Client: The target is the minor capsid protein from Brevibacillus: MNFKDYVAQDTRLVFFNPDEFGEIHHVGGRDICIVIDHEELTRRKANTTNPDDGIHDAEILFYAKREDFAGRPAIDGFLTMDGKQYRVTSVQEDAFSYTIALAATRS

The starting nanobody, numbered sequentially along its chain, is: EVQLVESGGGQVETGGSLRLSCQASGSTSSIDEMAWFRQRPGKEREFVATISVKYDITTYGSSVKGRFTISRDNAKSTVYLQMNSLKPEDTAVYYCYALVLFVASWGQGTQVTVSS

The two are predicted to dock like this:
């Protein structure tokens, strides 16, 4: 583990603590601790030049622990979060977490 | 891991009803959520209804709410879609979907055709 990985890991651990920043949400039929980051989504939208990049129409960006998943979530897969259905439009992965963007489903 | 087989599709007149079934097999005790999606001609696949297995929480797409009902039978690992007051706009291929720790499985789909 290098210095950069250590710093990123510390930030993630703080965000996934339910007593600090993380919150339990009903996601994909399970209760898991996630962090929803509206500011980062706004920042990414401001920096995108491609409307098909999975960020342009995203409504939610959240962080989740990799240990809560059996595998990498699929782009264009579907997730229910807190009683509302979404489409997965972006997935980024680091050593300990996923960063996932969700857009509303078209129905 | 999980295999899904849909049945119950067919042709029905406007205002009629159909009941779709989806039988799950394989690692069915691990299923977290089951759902129905549909793909209308020339359109992208769209959400119809979902049910969480542990909590029986249901969610519906706005175009079907009040007309369609999702339900399941725990003993048979089967999910149903009761479709009432059908309209020509409901004509689509209907797909069953199951989620296991955020990994999706899809059925092959069943055709529903609503004639005027």
């Amino acid at each position: 583990m290098n210095f950069k990985d250590y710093v990123a890991q510390d930030t993630r651990l703080v965000f996934f603590n339910p007593d600090e920043f993380g919150e339990i949400h009903h996601v994909g039929g399970r209760d898991i601790c996630i962090v929803i980051d509206h500011e980062e989504l706004t920042r990414r939208k401001a920096n995108t030049t491609n409307p098909d990049d999975g960020i342009h129409d995203a409504e939610i960006l959240f962080y989740a622990k990799r240990e809560d998943f059996a595998g990498r979530p699929a782009i264009d897969g579907f997730l229910t979060m807190d009683g509302k259905q979404y489409r997965v439009t972006s997935v980024q992965e680091d050593a300990f977490s996923y960063t996932i963007a969700l857009a509303a489903t078209r129905s | 891991e999980v295999q899904l087989v849909e049945s119950g599709g067919g042709q029905v007149e406007t205002g009629g009803s159909l009941r779709l079934s989806c039988q799950a097999s394989g690692s069915t005790s691990s299923i977290d959520e089951m759902a129905w999606f549909r793909q209308r001609p020339g359109k992208e696949r769209e959400f119809v209804a979902t049910i969480s297995v542990k909590y029986d929480i249901t969610t519906y797409g706005s175009s079907v709410k009040g007309r369609f009902t999702i339900s399941r039978d725990n003993a048979k690992s089967t999910v149903y879609l009761q479709m009432n007051s059908l309209k020509p706009e409901d004509t689509a291929v209907y797909y069953c979907y199951a989620l296991v720790l955020f990994v999706a499985s899809w059925g092959q789909g069943t055709q529903v055709t609503v004639s005027s």

Consultant: All structures and binding effects here, however believable, are computed rather than measured.

Client: The first trial is p.Tyr97Lys/p.Phe102Lys in the binder's CDR3. Tyr97 hydrogen-bonds to the target's Phe78 backbone, and Phe102 rests against its Val27, Gly28, Ile32, Asp68, Phe69 and Leu79. What happens?

Consultant: Predicted affinity is far lower, and no reliable binding mode emerges. Putting a charge in Phe102's largely hydrophobic pocket is probably costly, though either substitution could be responsible.

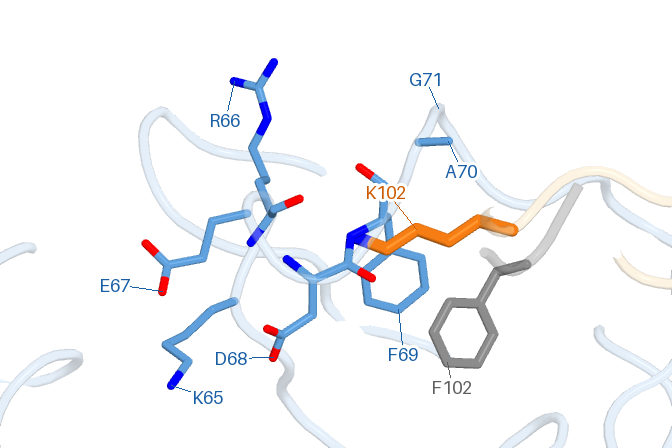
p.Phe102Lys laid onto the earlier pose near target Asp68, Phe69 and Ala70, with the old side chain gray, the new orange and target residues blue. Here and below, any dashes link polar atoms that lie close in one sampled model; only those that persist from model to model count as bonds in the text.

Client: What about p.Thr50Tyr/p.Phe102Tyr? Thr50, in CDR2, only grazes the target's Thr80 and Gln85, while Phe102 sits in that pocket.

Consultant: The pair is predicted to be very harmful, leaving the placement uncertain. The pocket may reject a hydroxyl, or position 50 may lack room for a ring.

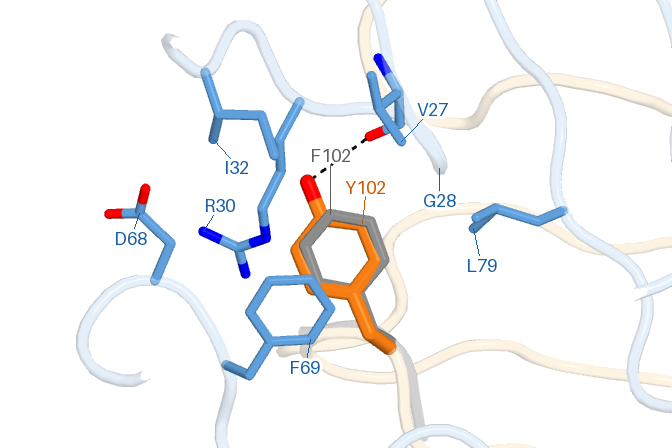
p.Phe102Tyr with target Val27, Ile32, Phe69 and Leu79.

Client: Next is p.Leu99Arg in CDR3, where leucine lies against the target's Gly28.

Consultant: It is predicted to impair binding severely, with no dependable complex. A long, charged side chain probably fits poorly so near the target's backbone.

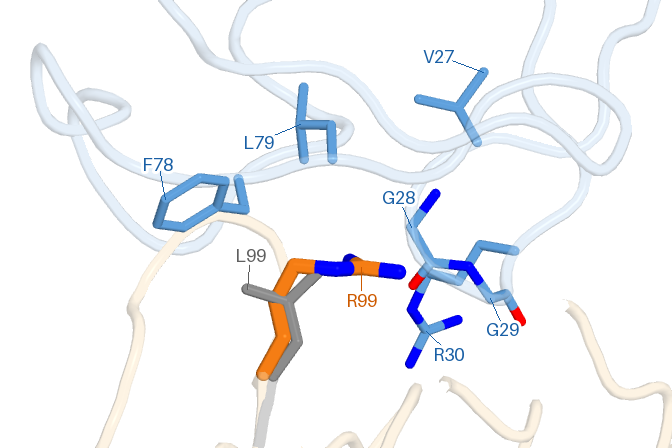
p.Leu99Arg laid onto the earlier pose near target Gly28, Phe78 and Leu79.

Client: And p.Glu33Leu in CDR1? The glutamate touches the target's Gly28 and hydrogen-bonds to its Thr80.

Consultant: Predicted affinity is much lower, and the binder's position is unresolved. Leucine cannot make that hydrogen bond, which may matter in this design. The starting sequence remains the baseline.

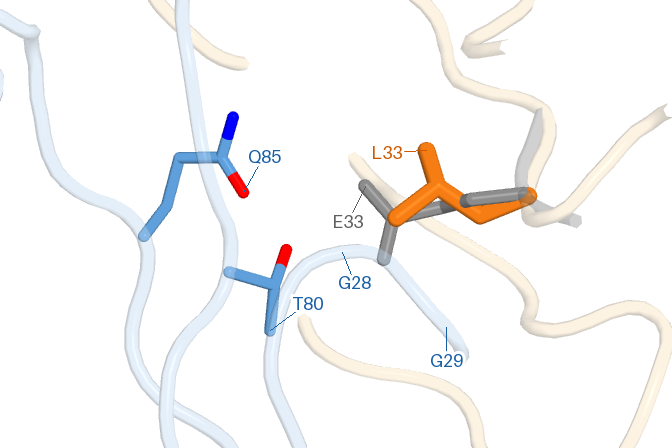
p.Glu33Leu laid onto the earlier pose near target Gly28 and Thr80.

Client: How does p.Ser52Asp fare? This CDR2 serine just brushes the target's Gly29.

Consultant: It is predicted to improve binding and joins the baseline. Asp52 packs against the target's His26 and hydrogen-bonds to it. The binder's Lys54 gains a salt bridge to target Asp31, and its Tyr55 packs there too, although its Glu33 leaves target Gly28. A carboxylate is a good partner for histidine and may steady the whole loop.

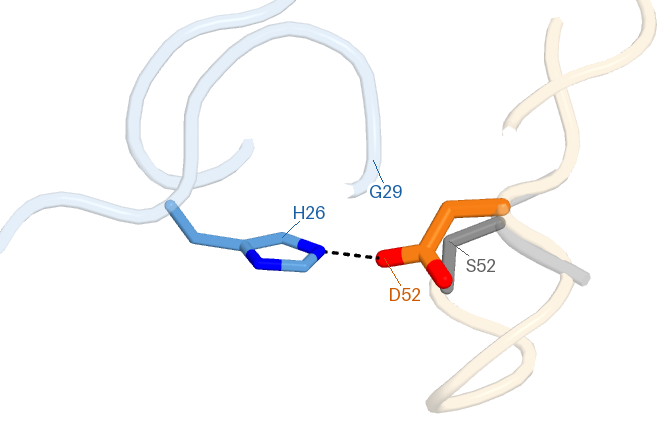
p.Ser52Asp with target His26 and Gly29.

Client: Then p.Asp52Leu/p.Tyr97Ser, replacing the residues bonded to the target's His26 and Phe78 backbone?

Consultant: Together they are predicted to be harmful. Leu52 lies against target Thr80 instead, and Ser97 makes no lasting contact. The binder's Lys54 loses its salt bridge and its Thr59 loses a bond to target Gly83. New backbone bonds form elsewhere but apparently cannot compensate.

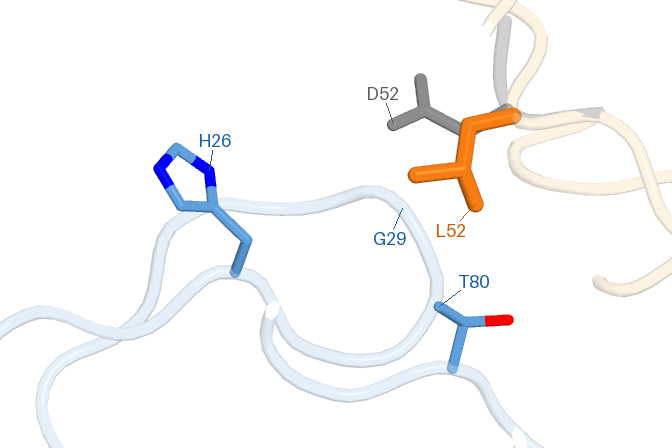
p.Asp52Leu with target His26, Gly29 and Thr80.

Client: What does p.Glu33Leu do on this baseline, where the glutamate hydrogen-bonds to the target's Thr80?

Consultant: Here it is predicted to be harmless, but no better, so it is not kept. Leu33 packs against target Gly28 and Thr80, while the binder's Thr59 again loses its bond. With Asp52 anchoring CDR2, the glutamate may have become dispensable.

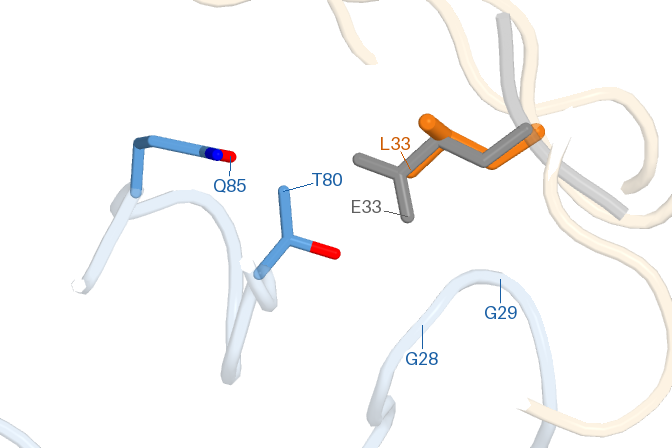
p.Glu33Leu with target Gly28 and Thr80.

Client: And p.Leu99Phe, at the leucine touching the target's Gly28?

Consultant: Predicted affinity is lower. Phe99 reaches target Leu79 as well as Gly28, and the binder's Glu33 returns to Gly28, so the contacts don't explain the decline. As with arginine, size may be the difficulty.

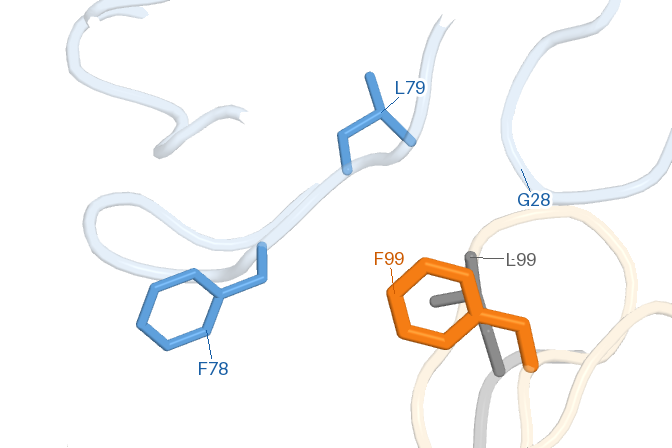
p.Leu99Phe with target Gly28, Phe78 and Leu79.

Client: Consider p.Tyr55Asn/p.Leu101Met. Tyr55 packs against the target's His26 and Asp31, hydrogen-bonding to the latter. Leu101, in CDR3, touches its Arg30 and Ala70, with a backbone-to-backbone bond to Ala70.

Consultant: Predicted affinity is about the same, and the baseline stands. Asn55 only skims target His26, and the binder's Lys54 loses its salt bridge. Met101 keeps leucine's contacts and adds target Asp68 and Phe69. The gains and losses may cancel.

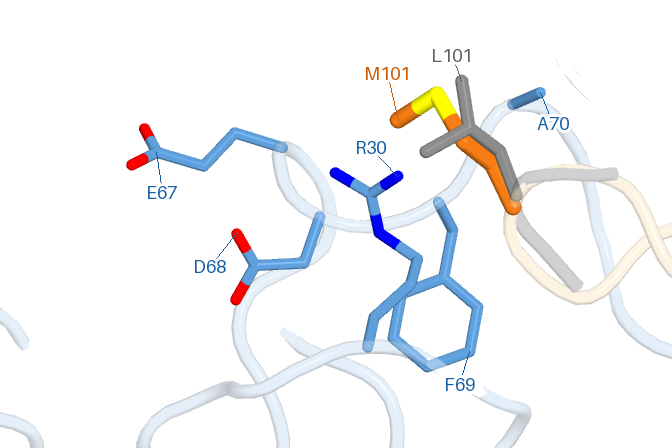
p.Leu101Met with target Arg30, Asp68, Phe69 and Ala70.

Client: What of p.Asp52Tyr, at the aspartate bonded to the target's His26?

Consultant: It is predicted to impair binding greatly, and no convincing arrangement is found. Tyrosine removes the carboxylate and is probably too bulky for a site that accommodates serine or aspartate.

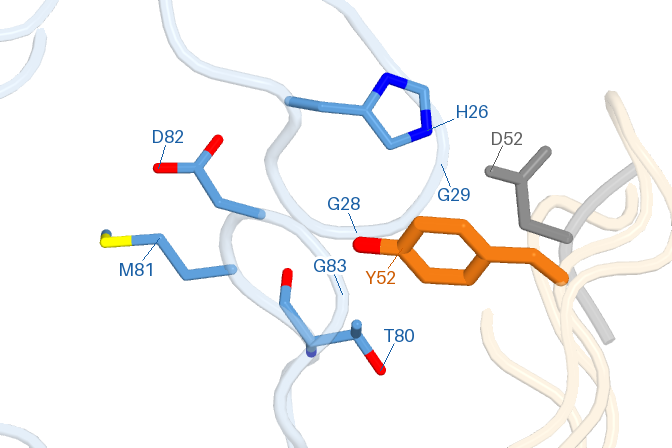
p.Asp52Tyr with target His26, Gly29 and Thr80.

Client: And p.Thr50Leu/p.Asp52Tyr? Thr50 lightly touches the target's Thr80 and Gln85, and Asp52 holds its His26.

Consultant: Again, predicted affinity is far lower, with no trustworthy placement. Tyr52 does that alone, so we learn only that Leu50 fails to rescue it.

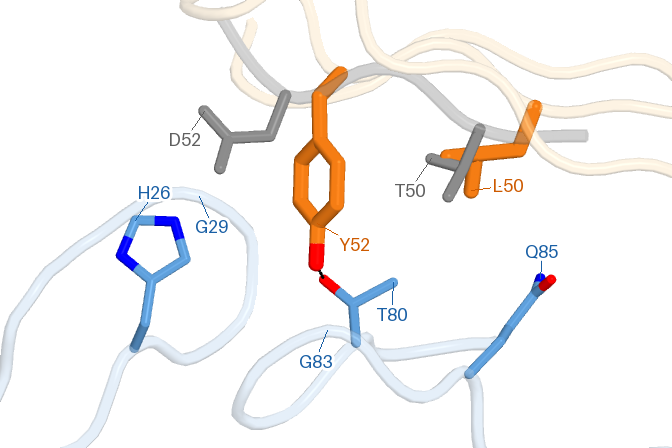
p.Thr50Leu/p.Asp52Tyr with target His26, Thr80 and Gln85.

Client: Next comes p.Met34Glu/p.Tyr97His. Met34, in CDR1, has no stable target contact, and Tyr97 bonds to the target's Phe78 backbone.

Consultant: This pair is predicted to be helpful, and both enter the baseline. Glu34 also stays clear of the target, and His97 merely brushes Phe78. However, the binder's Glu33 regains target Gly28 and bonds to the Thr80 backbone, while its framework Phe47 makes a backbone bond with target Arg106. The benefit may be indirect, through better seating, and neither substitution can be credited alone.

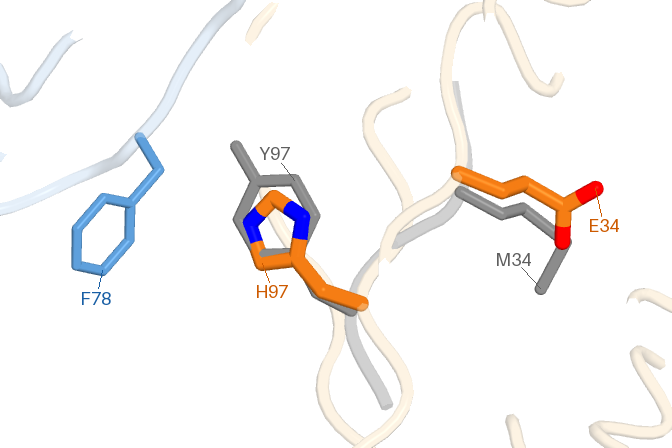
p.Met34Glu/p.Tyr97His with target Phe78.

Client: What about p.Leu101Arg? The leucine touches the target's Arg30 and Ala70 and shares a backbone bond with Ala70.

Consultant: Predicted affinity is higher, so the baseline takes Arg101. It keeps those contacts, adds target Phe69 and hydrogen-bonds to the target's Glu67 backbone. The binder's Phe102 also reaches target Arg30. The broader fit seems to outweigh having two positive charges close together.

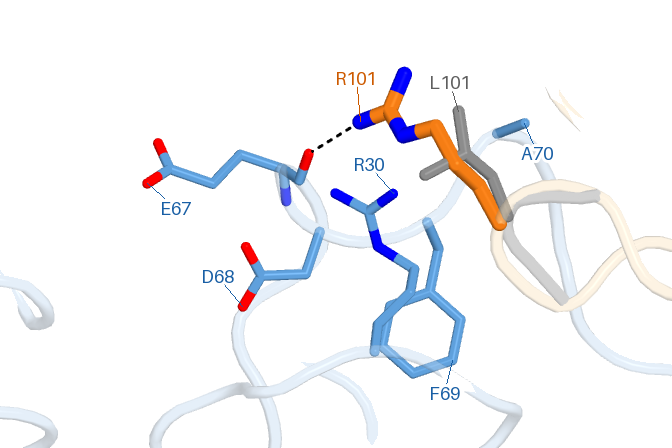
p.Leu101Arg with target Arg30, Glu67, Phe69 and Ala70.

Client: And p.Asp32Arg in CDR1? The aspartate packs against the target's Gly29 and Arg30, forming a salt bridge with Arg30.

Consultant: That is predicted to be harmful. Arg32 keeps the packing but not the bridge. The binder's Phe102 loses target Arg30, while its Phe47 gains target Thr105. Another positive charge near Arg30 is probably unwelcome.

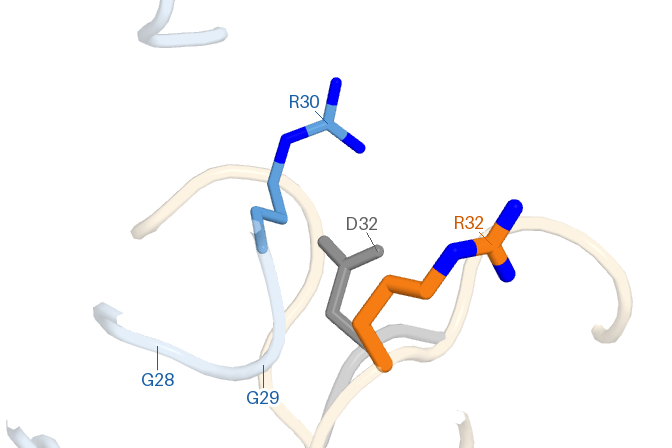
p.Asp32Arg with target Gly29 and Arg30.

Client: How about p.Asp32Asn, at the same salt-bridging aspartate?

Consultant: It is predicted to be harmless, without displacing the baseline. The contacts change just as with arginine, including loss of the bridge. That suggests the bridge is optional, and that arginine's cost comes from its charge or bulk.

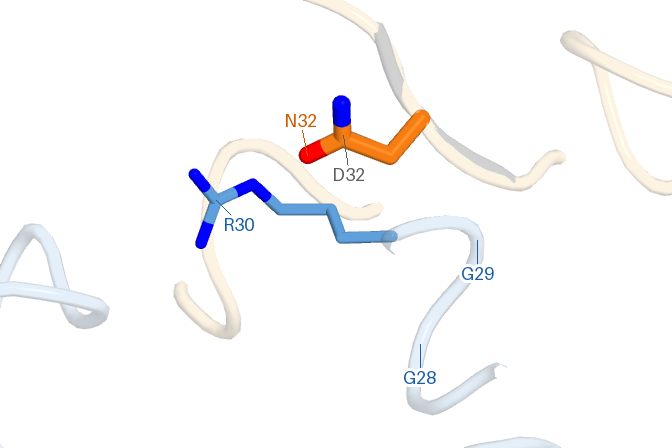
p.Asp32Asn with target Gly29 and Arg30.

Client: And p.Arg101Gln? The arginine touches the target's Arg30, Phe69 and Ala70, and bonds to the backbones of Glu67 and Ala70.

Consultant: Predicted affinity is essentially unchanged, so arginine stays. Gln101 retains the packing and the Ala70 bond, shedding both the Glu67 bond and the charge beside Arg30. Those two losses may offset each other, and a positive charge seems unnecessary here.

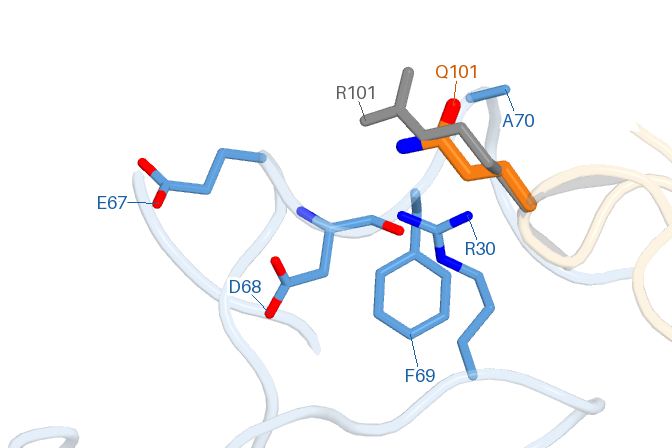
p.Arg101Gln with target Arg30, Glu67, Phe69 and Ala70.

Client: Which design is best overall?

Consultant: The one carrying p.Met34Glu/p.Ser52Asp/p.Tyr97His/p.Leu101Arg, with a confidently modelled interface and predicted affinity far higher than at the start: EVQLVESGGGQVETGGSLRLSCQASGSTSSIDEEAWFRQRPGKEREFVATIDVKYDITTYGSSVKGRFTISRDNAKSTVYLQMNSLKPEDTAVYYCHALVRFVASWGQGTQVTVSS

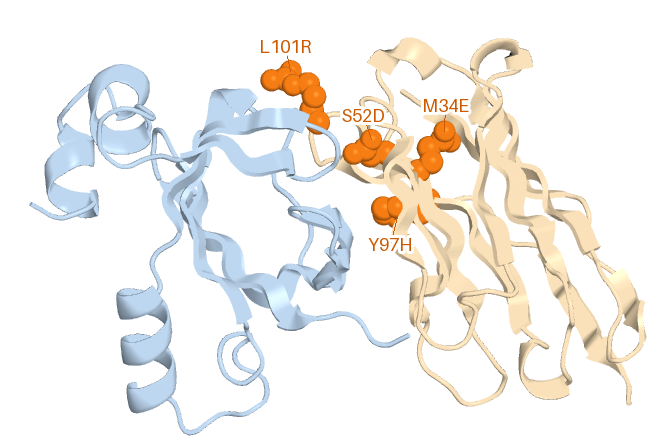
The whole final complex, with the target pale blue, the binder pale orange and side chains that differ from the start as orange spheres.

Client: So what does this target want from a binder?

Consultant: In CDR3, the predictions favor Phe102 in the hydrophobic pocket around target Val27, Ile32, Phe69 and Leu79, although it is never changed alone. They favor leucine at 99, against target Gly28, and a long polar residue, arginine or glutamine, at 101, whose backbone pairs with target Ala70.

In CDR2, they favor Asp52 facing target His26, with the binder's Lys54 and Tyr55 meeting target Asp31. In CDR1, aspartate or asparagine suits position 32 beside target Arg30. The binder's Glu33 bonds to target Thr80, and leucine is tolerated there only once Asp52 is present. Glu34 and His97 are favored as a pair. The framework's Phe37 and Trp106 cover target Phe78, and its Phe47 meets target Gln85, though none is varied.

The predictions argue against arginine at binder position 32, tyrosine at 52, arginine or phenylalanine at 99 and, less certainly, lysine or tyrosine at 102.